Mutating a nanobody against a DUF493 domain protein

The target is a DUF493 domain-containing protein from Candidatus Brocadiales, possibly a single domain of it: MIEKRDNEETGVDYPCEWVYKVIGHDKKSVHNAVAGIIQDSDYDIKDSNTSKTGKYVSFNITVLVGDETYRNKIYLAFKEHSDIKFVF

The starting binder is a nanobody: QVQLQESGGGLVQPGGSLRLSCAASGSISNILGMGWYRQAPGKQREQVATISFDGDTLYADSVKGRFTISRDNAKNTVYLQMNSLKPEDTAVYYCNAVKRKPRGYEPDSWGQGTQVTVSS

Here is the predicted structure of the unmutated complex.
């Protein structure tokens, strides 16, 4: 049912654009968090119009990732950041 | 395409309990997480409870300590146990599934909703 997010090395060709879905309180705090985590400028952030709430807003973050190690580092950094309330 | 079927809604007195279920079917292999949202008349849809594949959860402040989200992967189903219900919890409750593709954006999947009414 819910897809396993552990390392599936054989199913993905690198480099690739990888999309992270996150939830935060407001656009500014999420943007600042992402900018601090992804110091390389190769990313894009778009509001997710399908998952808005009165208190929480979801975002799609597209990152160019060179390998699975980097992809997982970014995931863990999002998960640990105080302004990223949830990472899918 | 993912199909989501909610059940378990109904009329309950304040202080009562209900358990909502959401069964997922179809193209479910790429689901990263599921959750419950609610919408009362005249209000925006709000996040209520979310659960990821890793088992991480997020609850709206208004339901913390009263609602519990859980999952049963064998049945492709998530549950929302709602205890200590208040009139303010009255809403249509929607199941939501977040899907992953390696590239690009894919919209969430949504159920049709189930009515929960808390009234004395």
């Amino acid at each position: 049912m819910i897809e396993k997010r552990d390392n599936e090395e054989t199913g993905v060709d690198y480099p690739c654009e990888w999309v992270y879905k996150v939830i935060g309180h407001d656009k500014k705090s999420v943007h600042n968090a992402v900018a601090g985590i992804i110091q390389d400028s190769d990313y894009d952030i778009k509001d997710s119009n399908t998952s808005k709430t009165g208190k929480y807003v979801s975002f799609n973050i597209t990152v160019l990732v060179g390998d699975e190690t980097y992809r997982n580092k970014i995931y863990l950094a999002f998960k640990e950041h105080s302004d990223i309330k949830f990472v899918f | 395409q993912v199909q989501l079927q909610e059940s378990g809604g109904g009329l309950v007195q304040p202080g009562g309990s209900l358990r909502l279920s959401c069964a997922a079917s179809g193209s479910i292999s790429n689901i990263l997480g599921m959750g419950w949202y609610r919408q009362a008349p005249g209000k925006q849809r709000e996040q209520v409870a979310t659960i990821s594949f890793d088992g991480d959860t997020l609850y709206a402040d208004s339901v913390k300590g009263r609602f519990t989200i859980s999952r049963d992967n064998a049945k492709n189903t998530v549950y929302l146990q709602m205890n200590s219900l208040k009139p303010e919890d009255t809403a249509v409750y929607y199941c939501n599934a977040v899907k992953r593709k390696p590239r690009g954006y894919e919209p969430d999947s949504w159920g049709q909703g189930t009515q929960v009414t808390v009234s004395s």

The site combines the target's N-terminal tail (M1 to R5), strands carrying W18, V19, K21, I23 and F86, the C-terminal F88, and a helix bearing Y75 and K79. It offers hydrophobic surface bordered by positive charges. The nanobody's CDR1 lies along the tail, CDR2 covers target F86 and reaches the helix, and CDR3 meets the strand around target V19.

Residues are numbered sequentially along each chain, without an antibody scheme, and belong to the nanobody unless marked as the target's. All structures and mutational effects described here are computed predictions, not measurements. Each variant is made from, and compared with, the current lead, the best design up to that point.

Variant 1. L58I in CDR2 and P107E in CDR3 leave predicted binding unchanged. Isoleucine is an isomer of leucine and fills the same largely nonpolar patch formed by target I23, Y56, K85 and F86. Position 107 makes no lasting contact as either residue. The nanobody shifts, bringing F53 against target R5 and both G104 and E106 against target V19, but with no net benefit. The starting design remains the current lead.

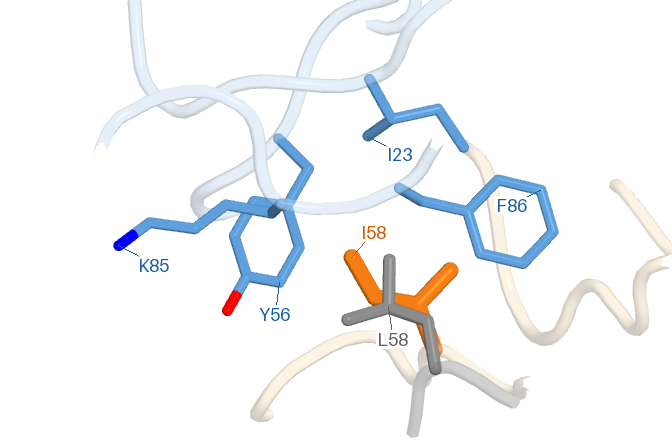
L58I among target I23, Y56, K85 and F86, with the old side chain gray, the new one orange and target residues blue. Each close-up shows one of several predicted models, with close polar atoms joined by dashes; the description keeps to bonds found in a majority of the models.

Variant 2. With S29G in CDR1 and R103H in CDR3, predicted binding is improved. R103 only grazes target E17 and V19, whereas the compact histidine rests against target C16. Position 29 stays at the fringe of the target's tail, but its neighbor N30 gains a contact with target E8, perhaps because glycine frees the loop. Either mutation could be responsible, and both are carried forward.

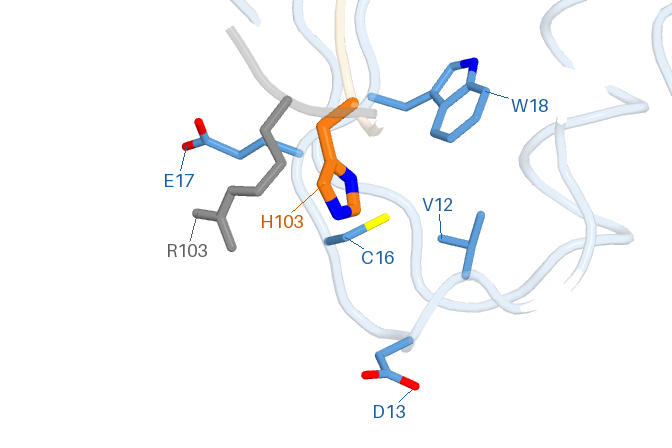
R103H near target V12, D13, C16, E17 and W18.

Variant 3. The CDR3 mutations Y105W and E106T are predicted to improve binding. Tryptophan keeps the tyrosine's contacts with target V19, K21 and F88, gives up target Y20, and adds a hydrogen bond to the backbone of target V19. Position 106 has no stable partner before or after, and D108 loses its salt bridge to target K21. The larger ring may suit this surface, although its effect cannot be separated from removal of the glutamate. This variant becomes the current lead.

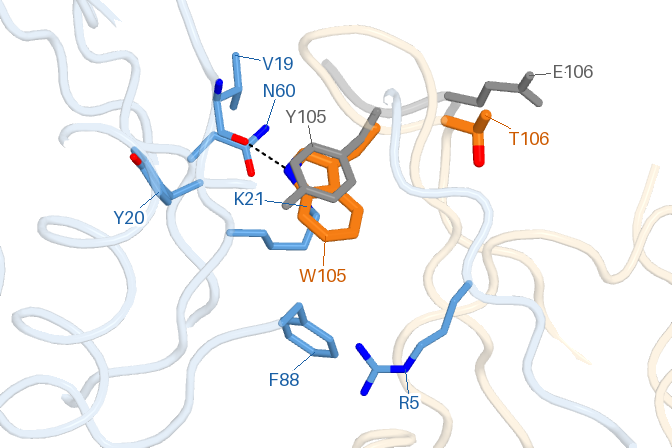
Y105W and E106T near target V19, Y20, K21 and F88.

Variant 4. When L58I is combined with W105K, predicted binding is greatly reduced. The nanobody can no longer be placed reliably, so there are no new contacts to read. Since L58I is tolerated in variant 1, suspicion falls on W105K, which replaces an aromatic ring with a positive charge at a position beside target V19, F88 and the like-charged K21.

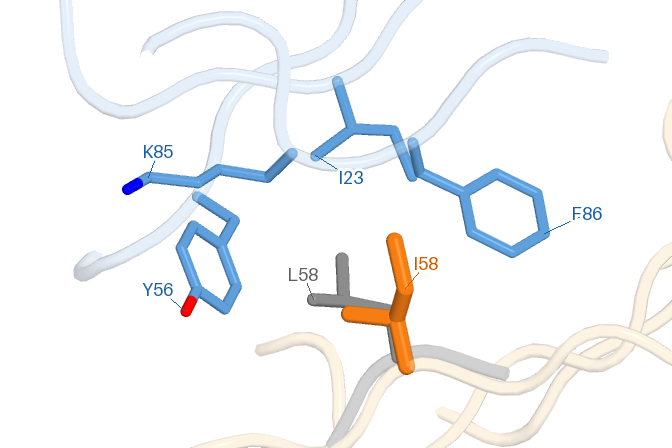
L58I with target I23, Y56, K85 and F86, the variant superimposed on the earlier design's pose.

Variant 5. S52E in CDR2 and K101R in CDR3 are predicted to impair binding severely, and no dependable model of the complex emerges. In the current lead, the small S52 sits against target F86, while K101 has no regular contact. Lysine to arginine is conservative, so the likelier problem is a longer, charged glutamate pressed against an aromatic ring.

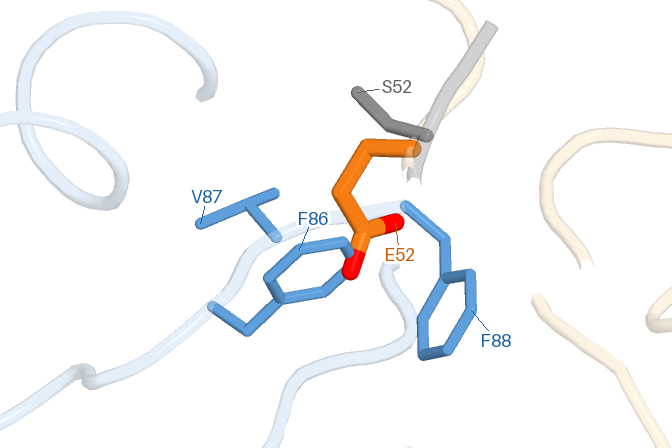
S52E with target F86, V87 and F88, the variant superimposed on the earlier design's pose.

Variant 6. L32Q in CDR1 and D54E in CDR2 make no appreciable difference to predicted binding. Glutamine lies more fully against target F88 than the leucine does. The longer glutamate keeps the salt bridge to target K79 and adds one to target R5. However, the nanobody moves and F53 loses target I2, which may offset these gains. Neither mutation is kept.

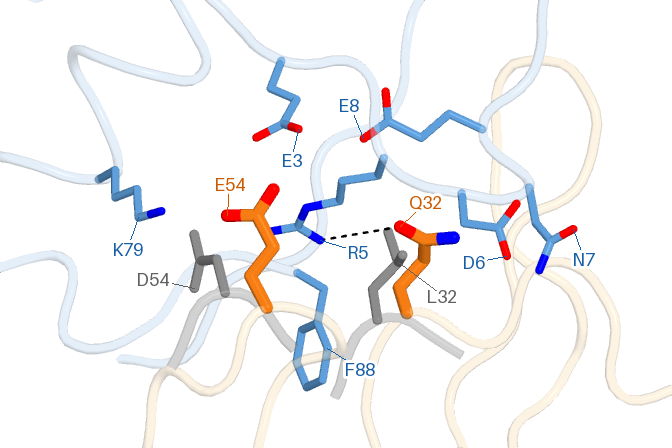
D54E and L32Q near target E3, R5, K79 and F88.

Variant 7. L58I and P107E return on the current lead, and predicted binding is improved. I58 touches the same target residues as leucine, and E107 has no consistent partner, so the differences lie elsewhere. G104 takes over from H103 and W105 in hydrogen bonding to the backbone of target V19, T106 settles against that valine, and L32 meets target F88. The same pair is neutral in variant 1, so its value appears to depend on the mutations acquired since. Both join the current lead.

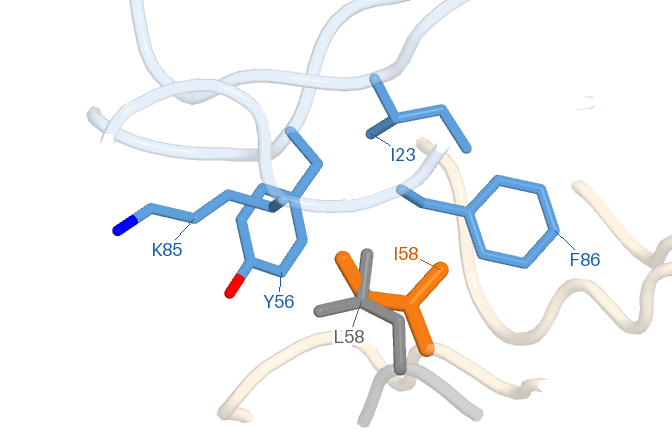
L58I beside target I23, Y56, K85 and F86.

Variant 8. With L32Y in CDR1 and W105L in CDR3, predicted binding falls sharply. Tyrosine retains target F88 but not R5, and position 105, by now only lightly in touch with target V19, remains peripheral as leucine. CDR2 gains some contacts, while I31, E46 and T50 lose target I2, K55 and I23, respectively. Extra bulk at 32 may disturb the fit, or the tryptophan may support the shape of CDR3.

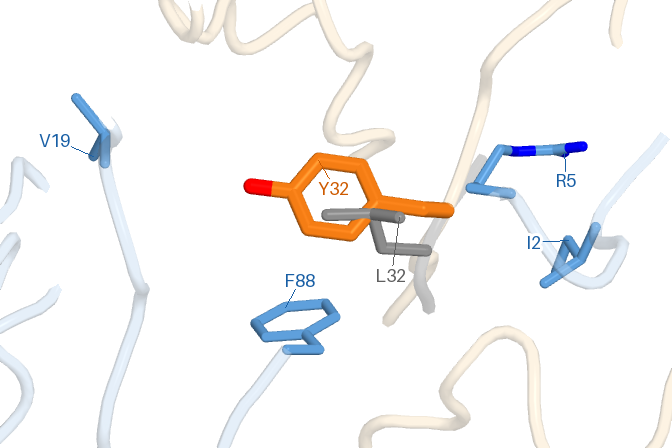
L32Y near target I2, R5, V19 and F88.

Variant 9. After the CDR2 mutations F53R and D56L, predicted binding is about the same. Arginine preserves most of the phenylalanine's contacts along the target's tail and pairs with target E9, but comes close to the positive target R5. Leucine trades the salt bridge with target K79 for simple packing. Elsewhere, R100 and P102 gain target E9 and E8, respectively, and L32 loses target R5. Gains and costs seem to cancel, and the current lead stands.

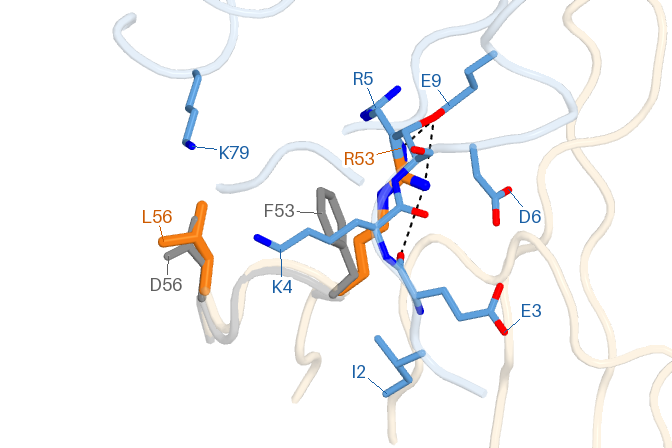
F53R and D56L near target I2, E3, R5, E9 and K79.

Variant 10. L32Q in CDR1 and R100Q in CDR3 strongly reduce predicted binding. Q32 stays on target F88 and exchanges target R5 for K4. Q100 still lies against target W18 but lacks the arginine's hydrogen bond to the backbone of target V19. E46 and T50 also part from target K55 and I23. Because an earlier lead tolerates L32Q in variant 6, loss of the long, charged arginine is the more probable cause.

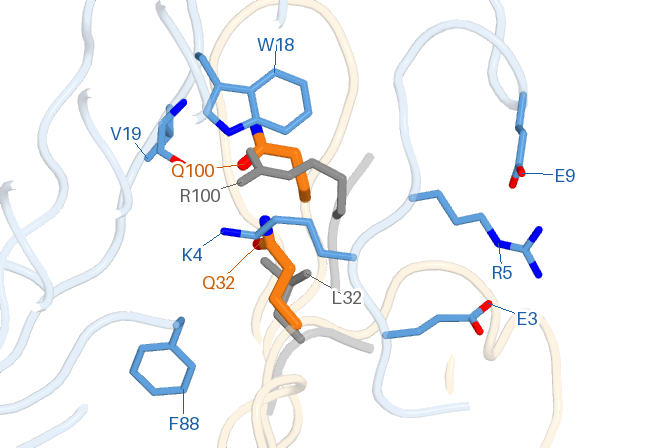
L32Q and R100Q near target K4, R5, W18, V19 and F88.

Variant 11. The adjacent CDR1 mutations I31V and L32M are predicted to impair binding markedly. Position 31 moves from target I2 to M1, and methionine keeps target F88 while losing R5. Both replacements are hydrophobic, and these modest changes in contact do not explain so large an effect.

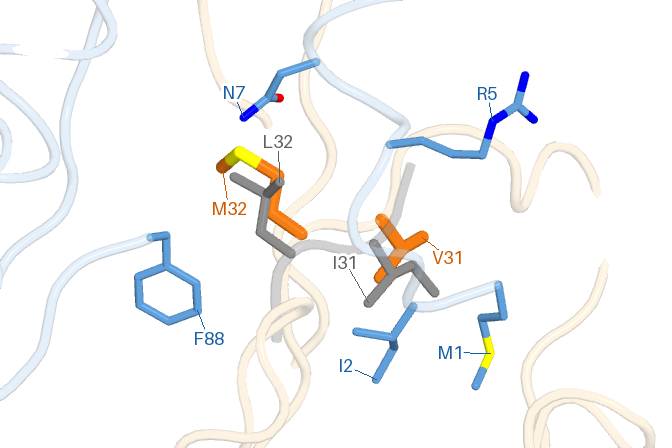
L32M and I31V near target M1, I2, R5 and F88.

Variant 12. With S52R in CDR2 and T106R in CDR3, predicted binding is greatly reduced and the nanobody's placement becomes uncertain. Both mutations put a long, positive side chain where a small one meets a hydrophobic residue, target F86 for S52 and target V19 for T106. Together with variant 5, this suggests that position 52 lacks room for a large residue of either charge, though neither variant tests it alone.

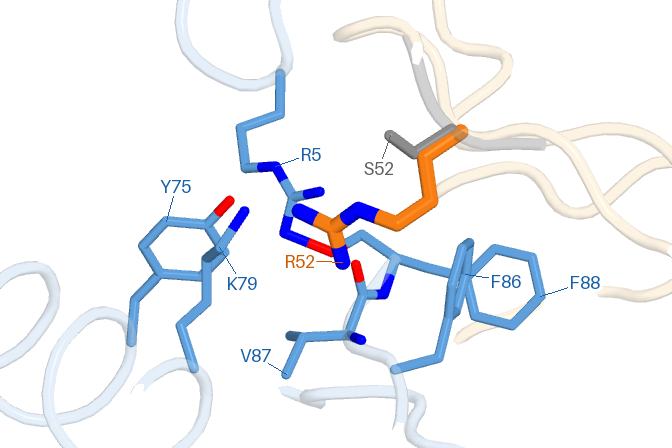
S52R with target Y75, K79, F86 and F88, the variant superimposed on the earlier design's pose.

Variant 13. N30Q and I31V, both in CDR1, leave predicted binding essentially level. The backbone hydrogen bond from N30 to target E3 gives way to a glancing contact with target R5, and the shorter valine no longer reaches target I2. L32 also loses target R5, and M34 loses target I2. These tail contacts thus appear dispensable here, which points toward L32M, or its pairing with valine, as the difficulty in variant 11. The current lead is retained.

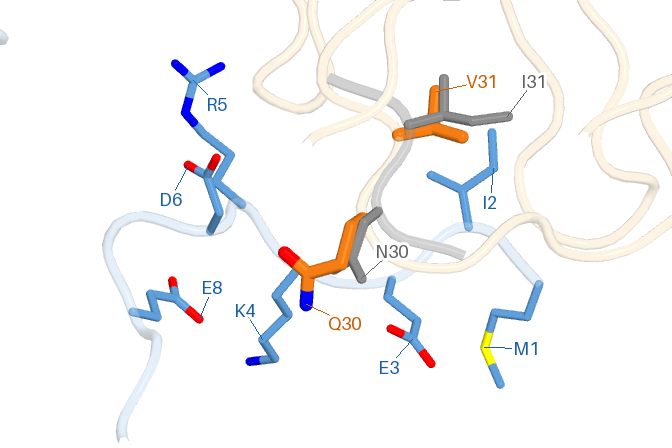
N30Q and I31V near target M1, I2, E3 and R5.

Variant 14. The CDR3 mutations R100M and W105F lower predicted binding substantially. Methionine, which has no side-chain hydrogen bond donor, leaves target W18 and V19 for target R5, while L32 and F53 lose their contacts with that arginine. Phenylalanine at 105 skims target V19 much as tryptophan does. As in variant 10, the loss of R100 is a plausible cause, although the smaller ring at 105 may contribute.

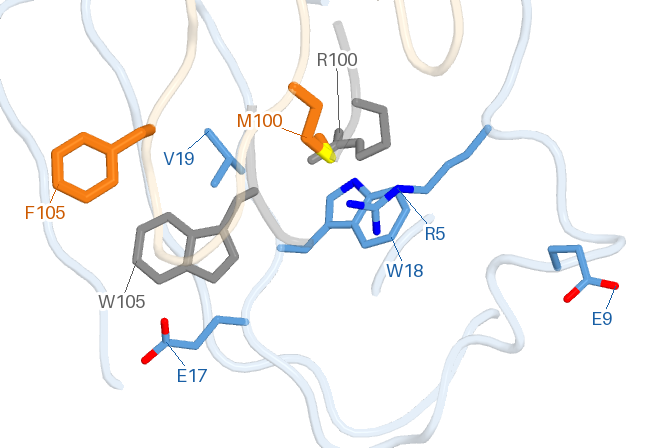
R100M and W105F near target R5, E17, W18 and V19.

Variant 15. When CDR1 receives G29T and I31Q, predicted binding is much reduced. G29 brushes target E3 and I31 rests on target I2, but neither replacement holds a contact. The nanobody shifts: F53 and W105 gain target F88 and V19, while L32 loses target R5 and F88 and M34 loses target I2. Several of these losses are harmless in variant 13, so an altered loop shape or the separation of L32 from target F88 may matter more.

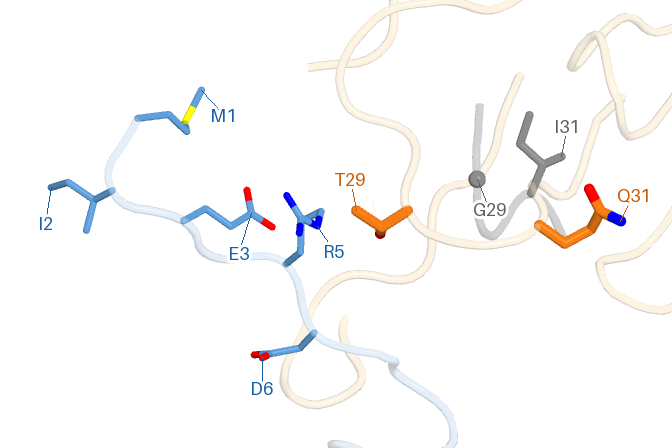
I31Q and G29T near target M1, I2, E3 and R5.

Variant 16. G33K in CDR1 and F53L in CDR2 are predicted to impair binding severely, with no reliable arrangement of the complex. G33 lies just within reach of target F88, where a lysine may not fit. F53 spans target I2, E3, K4 and R5, a stretch that leucine would probably cover less fully. The tolerance of arginine at 53 in variant 9 makes the glycine mutation the stronger suspect.

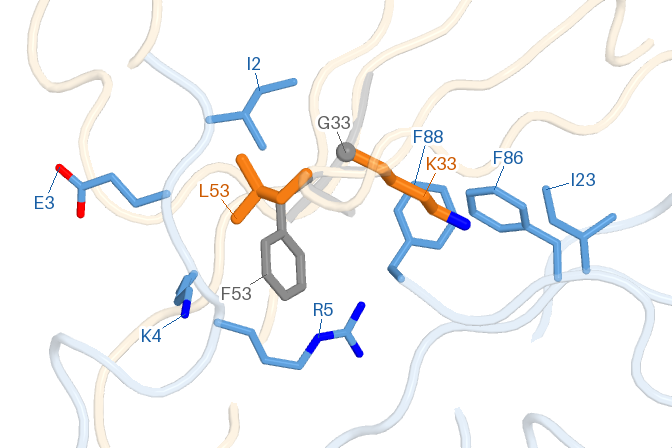
F53L and G33K with target I2 to R5, F86 and F88, the variant superimposed on the earlier design's pose.

Variant 17. Pairing G33I with F53L also greatly reduces predicted binding and leaves the nanobody's position unresolved. A hydrophobic residue at 33 fares as poorly as a charged one, consistent with a lack of space near target F88 or a backbone that needs glycine. Both variants contain F53L, however, so its share of the loss remains unknown.

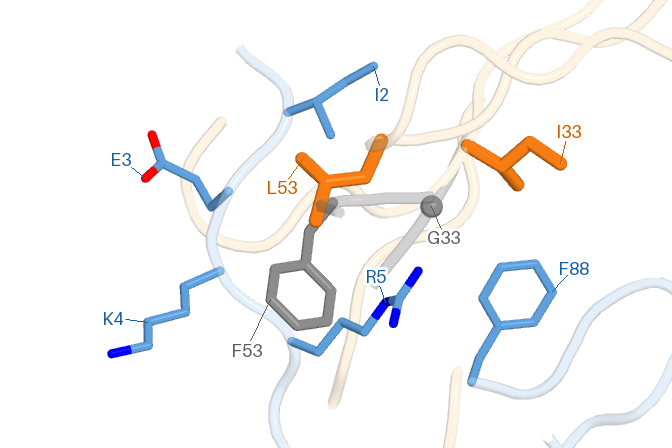
F53L and G33I with target I2, E3, K4, R5 and F88.

The best design overall is variant 7, which carries S29G, L58I, R103H, Y105W, E106T and P107E. Its interface is modelled with confidence, and its predicted binding is greatly improved over the start.

Its sequence is: QVQLQESGGGLVQPGGSLRLSCAASGSIGNILGMGWYRQAPGKQREQVATISFDGDTIYADSVKGRFTISRDNAKNTVYLQMNSLKPEDTAVYYCNAVKRKPHGWTEDSWGQGTQVTVSS

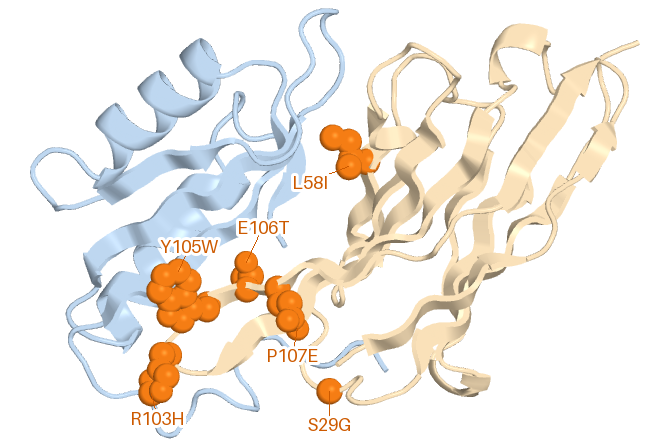
The final complex, with the target pale blue, the nanobody pale orange and side chains that differ from the start as orange spheres.

Against this target, the predictions favor a binder that covers the hydrophobic surface of target I23, F86 and F88 with small or aliphatic residues, here L32, T50, S52, I58 and V98. Along the strand at target W18 and V19, they favor arginine at 100 and a CDR3 that offers a backbone hydrogen bond, here from G104, followed by tryptophan and threonine. Around this core, the acidic E46, D56 and D108 pair with target K55, K79 and K21, respectively, although the D56 bridge can be traded away. The target's tail rests on I31, M34 and F53 and tolerates some change, including arginine at 53.

The predictions disfavor variants that enlarge G33 or S52, replace R100, or put lysine, leucine or phenylalanine in place of W105. The same holds for those with tyrosine or methionine at 32, or with G29T and I31Q together. Each of these preferences is inferred from paired mutations, and a pair that is neutral in one background can improve predicted binding in another.